# Side-chain replacements in a two-helix minibinder

The starting design is a 68-residue minibinder that lays two helices against 1-(5-phosphoribosyl)-5-[(5-phosphoribosylamino)methylideneamino] imidazole-4-carboxamide isomerase, from the Terrabacteria group.

Target sequence: MIILPAIDILDQQPVRLYQGDYEQKECVGDSIGDIAKAFEQQGARYVHMVDLNGAKEGKKINQDIIVKTAQSLQIPVEVGGGIRSMEDVRFYLEHGIARVILGTAAIENPEFLREALAQYKEKIAVGIDCKNGMVCGHGWLQESELQYIDFAIQMEAMGVKTIIVTDISRDGTMTGPNTGMLAELKKTVSIDIIASGGIRDITHIEALKQLDIYGAITGKAMYAETLSLSQAIALCGEA

Starting binder sequence: GDGETEEERKERDRQLRKILIRSAVASEELVLRLAKNIGDEEDVEAARSLFEALRRFVGKVLKFLRRR

Predicted complex (target, then binder):
Amino acid sequence: MIILPAIDILDQQPVRLYQGDYEQKECVGDSIGDIAKAFEQQGARYVHMVDLNGAKEGKKINQDIIVKTAQSLQIPVEVGGGIRSMEDVRFYLEHGIARVILGTAAIENPEFLREALAQYKEKIAVGIDCKNGMVCGHGWLQESELQYIDFAIQMEAMGVKTIIVTDISRDGTMTGPNTGMLAELKKTVSIDIIASGGIRDITHIEALKQLDIYGAITGKAMYAETLSLSQAIALCGEA
Amino acid sequence: GDGETEEERKERDRQLRKILIRSAVASEELVLRLAKNIGDEEDVEAARSLFEALRRFVGKVLKFLRRR
């Protein structure tokens, strides 16, 4: 299992949100580049970045610091937040980003997703943000209530190789990952699943490893020091 | 049916959802590609309209399957 330490970026600063709430934020360091380098030095094999200005407002004020940070590392970086066009996808993938994560745009615009997949294949991942098993947004099926399992099947069928699954109710809470939701995904699709949200400590990493999850995003637990990043990486084994 | 276990029902539901969704996605991809390659703009728009309707219908079917 790959551990992906996360950096959330708001107004060119590293921050952490509680349950996705932009009004409940705290700054987690002085430099995005220094945080990312520290993750690499601790043995991380991937870094997960979120452009919160891109996600909330569509503002592209963080793109340059994101690609500069990725170019300074020897390990790959994935990025999500506000990626809504082939121009955005091309910018990141041509400037040293290894994987882009499409969210709402993939849900609402299947032709864009098909075009991105046709050109960039496995470098396109889809983020699935859920609340009570329902996907946030309207989907390709134009159903007002889209189940996460049905959307994951659609993504697999369209040729998506990696999905990032977040239970929004658990994000930043440290109450544990939604293992029941992830277990059902593992029974239903065969693409790579990255779990996000609710990780507090090493016992949660063990639980995700037992589900044979491809990756786990770690955020608040590292900054709250309830999880050692190096211990999580060592538990999941070496590259 | 009423004679199956909960785990058997969940497995049948997973397989039915997978078949329905995979078939709809594959059909749309193939027909749109053929319309673009051997048809004209009118054929492409007809294919888009057909698959918009199919997507709406598949969504309704999936909703009814949840209620069972």

All structures and binding outcomes here are computed, and none is measured. Residues numbered up to 68 are the binder's; those above 100 are the target's.

On helix 1, Ile21 rests against the target's Asp150, Ile153 and Gln154, and Val25 against Trp140, Ala157 and Met158. Around them, Glu7, Arg14, Arg17, Arg22 and Glu28 form salt bridges. Helix 2 reaches Glu111 through Arg48, and Glu145 and Asp150 through Arg66.

Each mutant is built on, and compared with, the best design so far, called the template.

## Tyrosine for Arg17, glutamine for Arg48

With tyrosine in place of Arg17 and glutamine in place of Arg48, predicted binding is far worse than the template's. The arginines form salt bridges with the target's Asp150 and Glu111, and neither neutral replacement can. Tyr17 lies against Leu141, Asp150 and Ile153 and hydrogen-bonds to Gln154, but Ile21 loses two contacts and Gln48 finds no lasting partner. The ring apparently cannot make up for these losses.

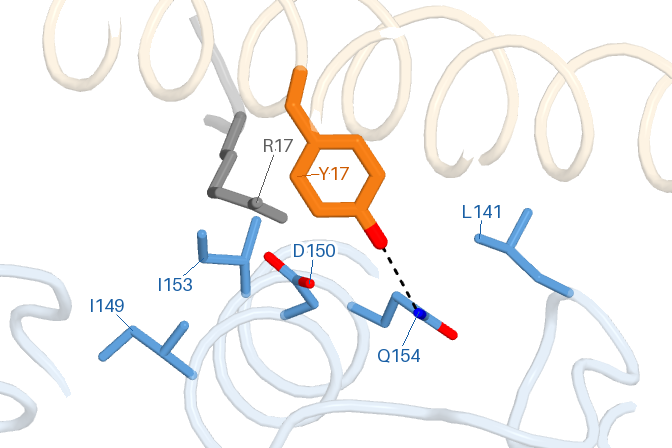
Tyrosine in place of Arg17 near Asp150, Ile153 and Gln154, with the old side chain gray, the new one orange and target residues blue. Dashes in these pictures mark polar contacts in a single prediction; the text counts only contacts that most of the models share.

## Phenylalanine for Gly59, arginine for Lys63

Should phenylalanine replace Gly59 and arginine replace Lys63, the target is expected to be held more tightly. Both original residues only graze it. Phe59 now covers Leu146, Asp150 and Gln154, while Arg63 lies along Met134, Glu145 and Gln147. The added surface plausibly outweighs contacts lost at Arg55, Val58 and Arg66, though the credit cannot be divided. This mutant becomes the template.

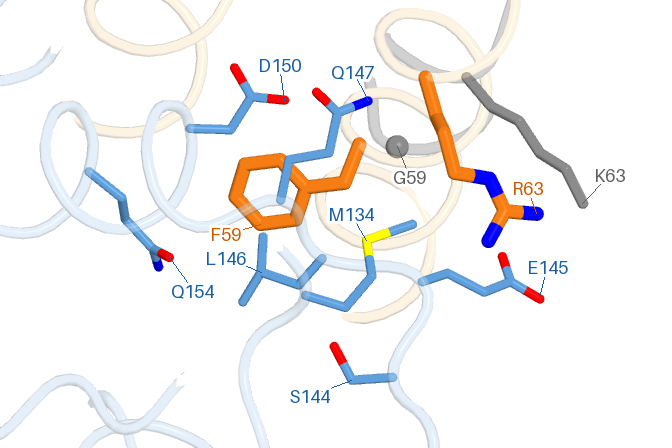
Phenylalanine for Gly59 and arginine for Lys63, with target Met134, Glu145, Leu146, Gln147, Asp150 and Gln154.

## Histidine for Arg22, valine for Phe59

Histidine in place of Arg22, with valine in place of Phe59, impairs modelled binding. His22 touches the target's Glu156 and Ala157, but the salt bridge to Glu156 becomes a hydrogen bond. Val59 meets Leu141 instead of the ring's three partners. Either the lost charge or the lost bulk could be responsible, and the template stays.

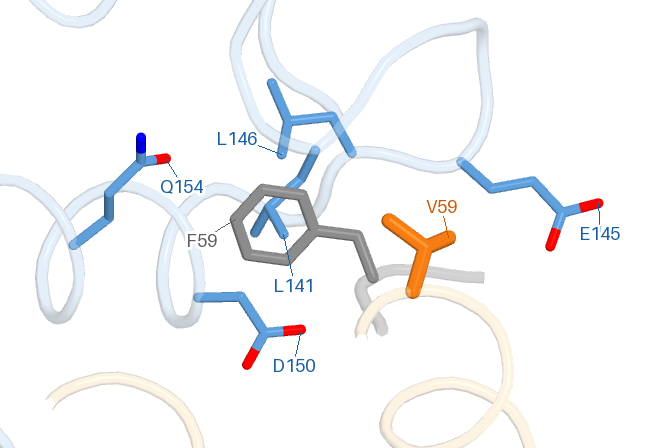
Valine in place of Phe59, with target Leu141, Leu146, Asp150 and Gln154.

## Asparagine for Ile21, phenylalanine for Leu62

With asparagine in place of Ile21 and phenylalanine in place of Leu62, predicted binding strength shrinks sharply. Asn21 keeps the isoleucine's three neighbors and adds hydrogen bonds to the target's Asp150 and Gln154. An amide must shed water to make such bonds, so they may be a poor trade for hydrophobic packing. Phe62 meets Asp150 as leucine does, but Phe59 loses that contact, perhaps through crowding.

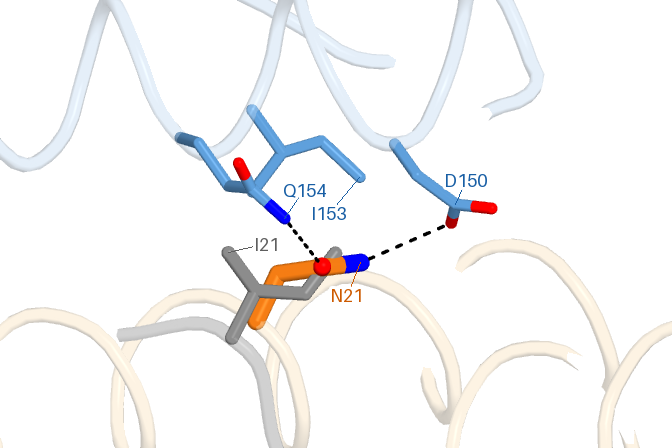
Asparagine in place of Ile21, with target Asp150, Ile153 and Gln154.

## Leucine for Arg14, alanine for Leu62

Computationally, the binder with leucine in place of Arg14 and alanine in place of Leu62 compares favorably with the template. Leu14 keeps contact with the target's Thr188, giving up a salt bridge to Glu184 but ending a close approach to the like-charged Lys187. Ala62 scarcely reaches Asp150, and Arg66 gains a salt bridge there, although Glu7 loses its own to Lys187. Less repulsion and more room may both help. This mutant is the new template.

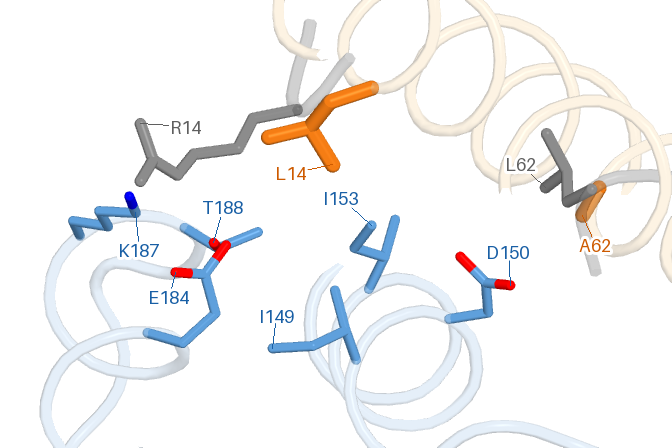
Leucine for Arg14 and alanine for Leu62, with target Asp150, Glu184, Lys187 and Thr188.

## Alanine for Ser23, arginine for Phe51

The mutant with alanine in place of Ser23 and arginine in place of Phe51 is predicted to bind far worse. Neither original residue has a steady target contact, nor does Ala23. Arg51 gains a salt bridge to Glu111, and Glu29 one to Arg114, while Glu28 loses its packing against Arg114. These contacts do not explain so large a drop.

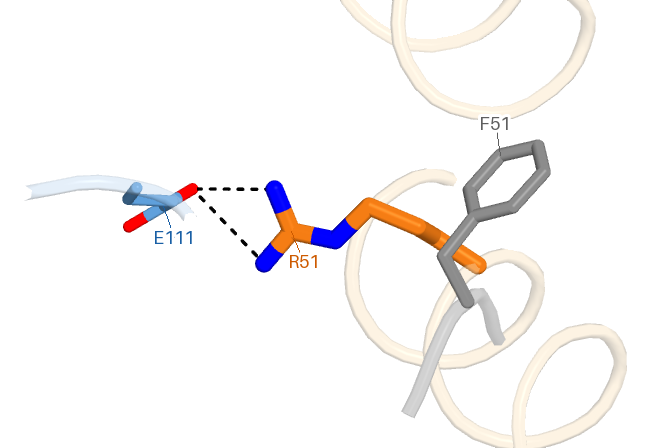
Arginine in place of Phe51, with target Glu111.

## Arginine for Phe51, lysine for Glu52

Should arginine replace Phe51 and lysine replace Glu52, the modelled hold on the target weakens. This time Arg51 touches Pro110 and sits near the like-charged Arg114, while Lys52, at a position previously out of contact, brushes Trp140. Both Arg51 mutants fall behind despite different contacts, so Phe51 may support the binder's own fold, though neither tests it alone.

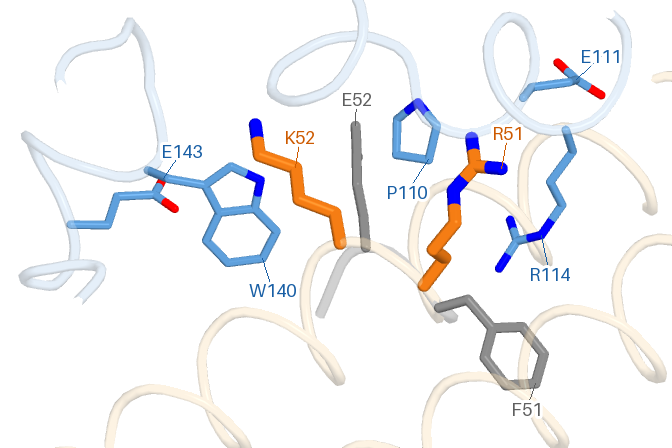
Arginine for Phe51 and lysine for Glu52, with target Pro110, Arg114 and Trp140.

## Arginine for Leu14, alanine for Asp43

Predicted binding is impaired with arginine in place of Leu14 and alanine in place of Asp43. Position 43 stays off the target either way. Arg14 keeps the Thr188 contact and recovers its salt bridge to Glu184, but again approaches Lys187. That repulsion may cost more than the bridge returns.

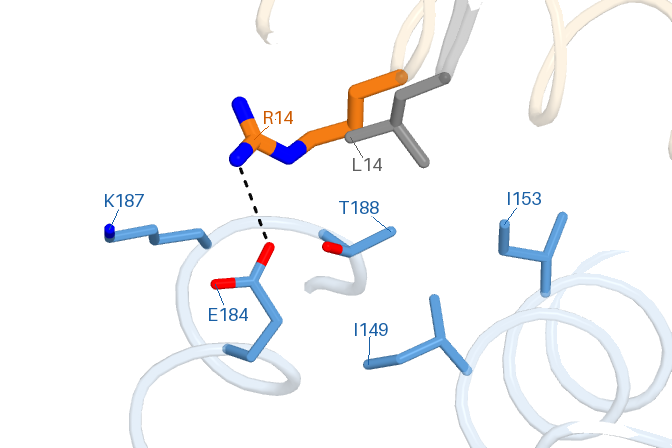
Arginine in place of Leu14, with target Glu184, Lys187 and Thr188.

## Arginine for Leu14, tyrosine for Lys36

With arginine in place of Leu14 and tyrosine in place of Lys36, computed binding strength falls. Arg14 adds a hydrogen bond to the target's Thr188 and again lies by both Glu184 and Lys187. Tyr36 reduces a salt bridge with Glu111 to a hydrogen bond. Two setbacks with different partners suggest that leucine suits position 14 better, and the template keeps it.

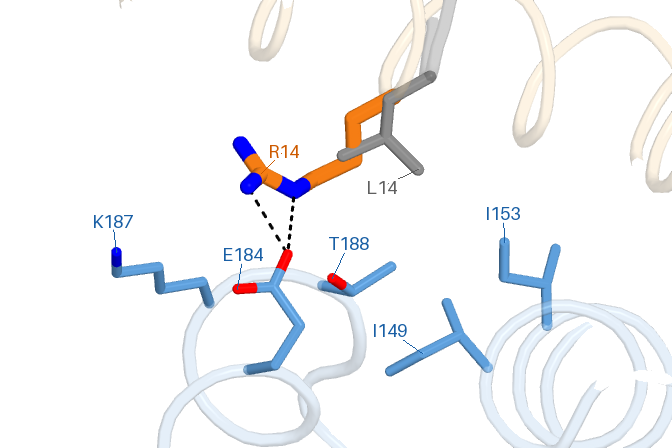
Arginine for Leu14, with Ile153, Glu184, Lys187 and Thr188 of the target.

## Glutamine for Arg17, glutamate for Val25

In the model, glutamine in place of Arg17 with glutamate in place of Val25 compares very unfavorably with the template. Gln17 loses the bridge to the target's Asp150 and gains nothing. Glu25 pairs with Arg114 and still touches Met158, but leaves Ala157. Placing a carboxylate on this nonpolar patch probably adds to the cost of the lost bridge.

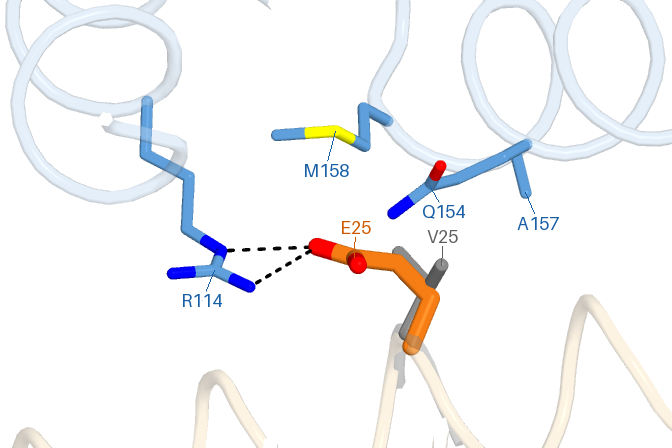
Glutamate in place of Val25, with target Arg114, Ala157 and Met158.

## Phenylalanine for Arg55, alanine for Val61

With phenylalanine in place of Arg55 and alanine in place of Val61, predicted binding is about equivalent, so the template stays. Arg55 rests against the target's Pro110, whereas Phe55 only skims Gln154; position 61 makes no steady contact in either form. The Pro110 contact seems dispensable, or is offset by gains at Val25 and Leu32.

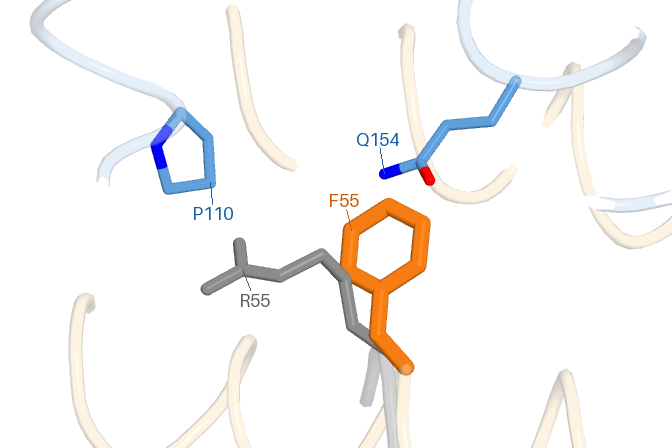
Phenylalanine in place of Arg55, with target Pro110 and Gln154.

## Arginine for Lys36, glutamine for Arg66

Should arginine replace Lys36 and glutamine replace Arg66, the target is expected to be held about as tightly. Arg36 preserves the positive charge and the salt bridge to Glu111. Gln66 still lies against Gln147 but drops the bridge to Asp150, which therefore looks optional. Neither replacement is carried forward.

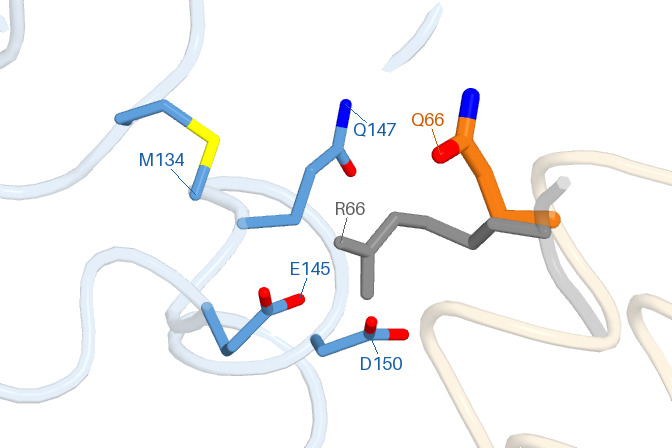
Glutamine in place of Arg66, with target Gln147 and Asp150.

## Lysine for Ile21, alanine for Glu28

Lysine in place of Ile21, with alanine in place of Glu28, severely impairs predicted binding. The mutant cannot be placed reliably on the target, so its contacts are unknown. It puts a charge where isoleucine meets Asp150, Ile153 and Gln154, and removes the carboxylate that pairs with Arg114. Either could unsettle the interface.

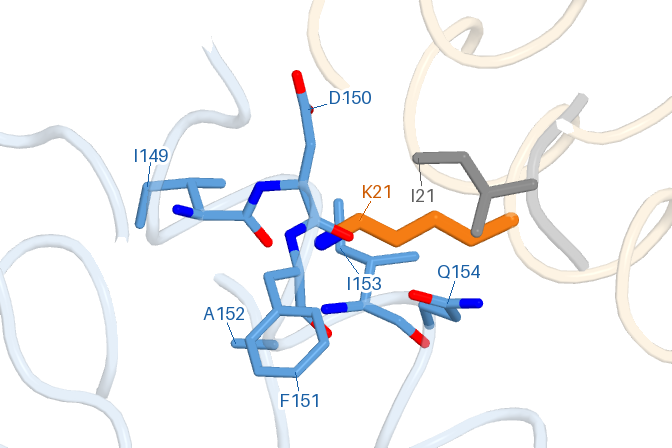
Lysine in place of Ile21, with the mutant laid onto the template's pose near target Asp150, Ile153 and Gln154.

## Lysine for Arg55, aspartate for Arg66

With lysine in place of Arg55 and aspartate in place of Arg66, modelled binding strength persists, and the template stays. Lys55 has only slight contact with the target's Pro110. Asp66 keeps Gln147 and loses the Asp150 bridge, while Arg63 picks up one to Glu145. Perhaps with that compensation, position 66 tolerates even a reversed charge.

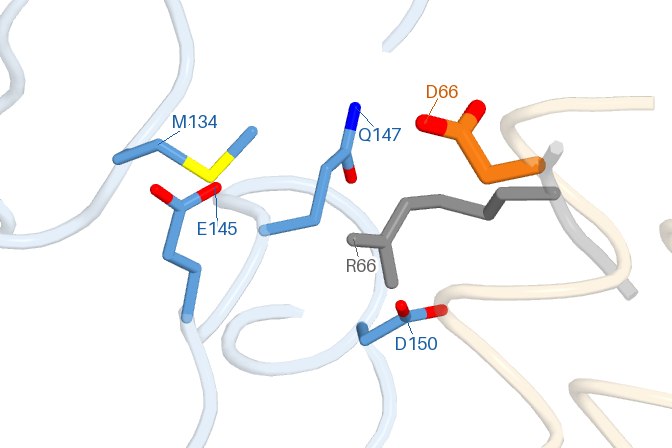
Aspartate in place of Arg66, with target Glu145, Gln147 and Asp150.

## Glutamate for Arg55, leucine for Ala62

Computationally, the binder with glutamate in place of Arg55 and leucine in place of Ala62 falls far behind the template. Glu55 hardly reaches the target's Pro110, but the same is true of the tolerated lysine. Leu62 settles against Asp150, and Phe59 loses both Asp150 and Gln154. Leucine may crowd the ring, though a negative charge facing this largely acidic surface could also hurt.

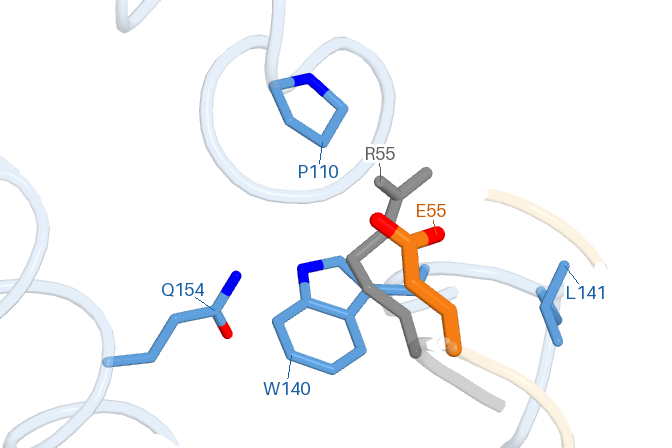
Glutamate in place of Arg55, with target Pro110, Trp140 and Gln154.

## Alanine for Leu32, lysine for Arg66

The mutant with alanine in place of Leu32 and lysine in place of Arg66 is predicted to bind far worse. Lys66 keeps Gln147 and switches its salt bridge from the target's Asp150 to Glu184. Position 32 makes only glancing contact either way, yet Glu28 loses packing against Arg114 and Lys36 its bridge to Glu111. Since position 66 accepts other replacements, suspicion falls on Leu32, which may brace its neighbors.

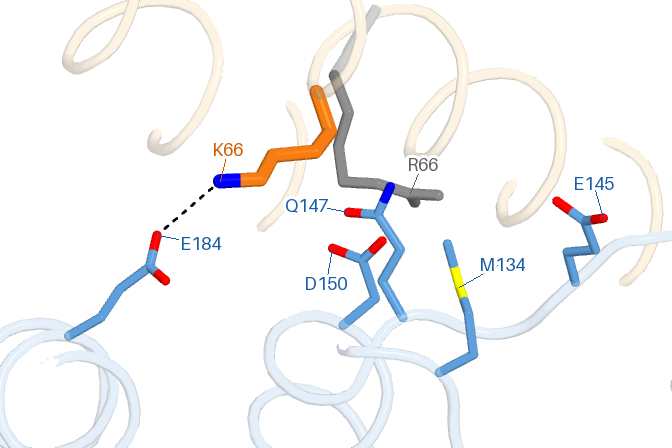
Lysine in place of Arg66, with target Gln147, Asp150 and Glu184.

## Threonine for Phe59, serine for Ala62

Should threonine replace Phe59 and serine replace Ala62, the predicted hold on the target weakens. Thr59 just brushes Glu145 and Leu146, abandoning Asp150 and Gln154. Ser62 adds a hydrogen bond to Asp150, apparently too little to compensate. Like valine, threonine seems too small to stand in for the ring.

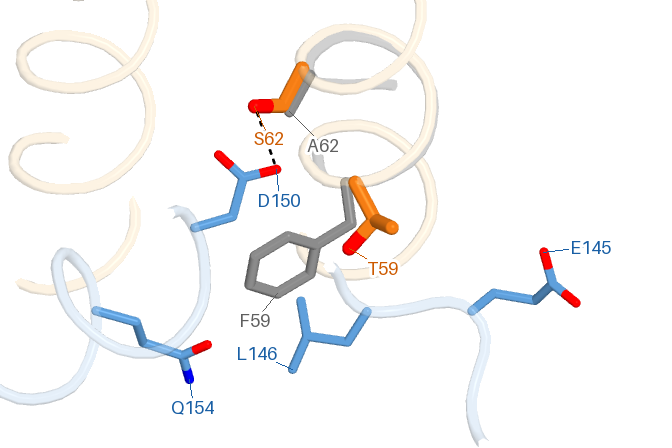
Threonine for Phe59 and serine for Ala62, with target Glu145, Leu146, Asp150 and Gln154.

## The resulting design

The best design overall carries Leu14, Phe59, Ala62 and Arg63. Its interface is modelled with confidence, and it is predicted to bind far better than the start.

Final binder sequence: GDGETEEERKERDLQLRKILIRSAVASEELVLRLAKNIGDEEDVEAARSLFEALRRFVFKVARFLRRR

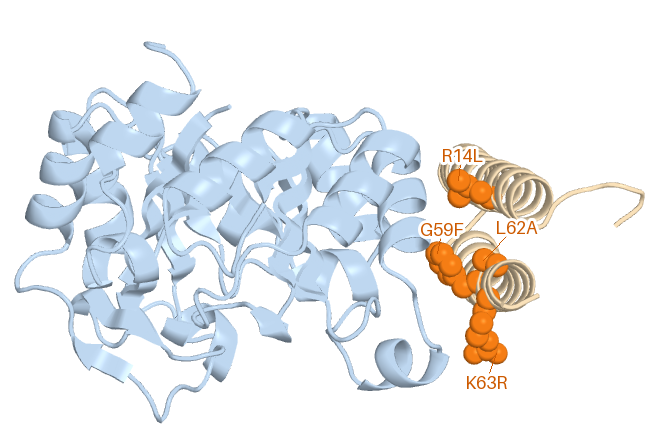
The final complex, with the target pale blue, the binder pale orange and side chains that differ from the start as orange spheres.

## What this target wants from a binder

Because replacements come in pairs, each preference is an inference. The predictions favor nonpolar side chains along the target helix from Asp150 to Met158: Ile21 against Ile153 and Gln154, Val25 against Ala157 and Met158, and a large ring at 59 reaching Leu146. They also favor a small residue at 62 and leucine at 14, beside Thr188.

Around this core, the favored design pairs Arg17 with the target's Asp150, Arg22 with Glu156, Lys36 and Arg48 with Glu111, and Glu28 with Arg114. Arginine also serves at 36. Arg63 accompanies a predicted gain but has no steady contact in the final model, and positions 55 and 66 accept several side chains.

The predictions argue against polar or charged residues at 21 and 25, small ones at 59, bulk at 62, arginine at 14 near the target's Lys187, and possibly glutamate at 55. They also favor keeping Leu32 and Phe51, although neither makes much contact with the target.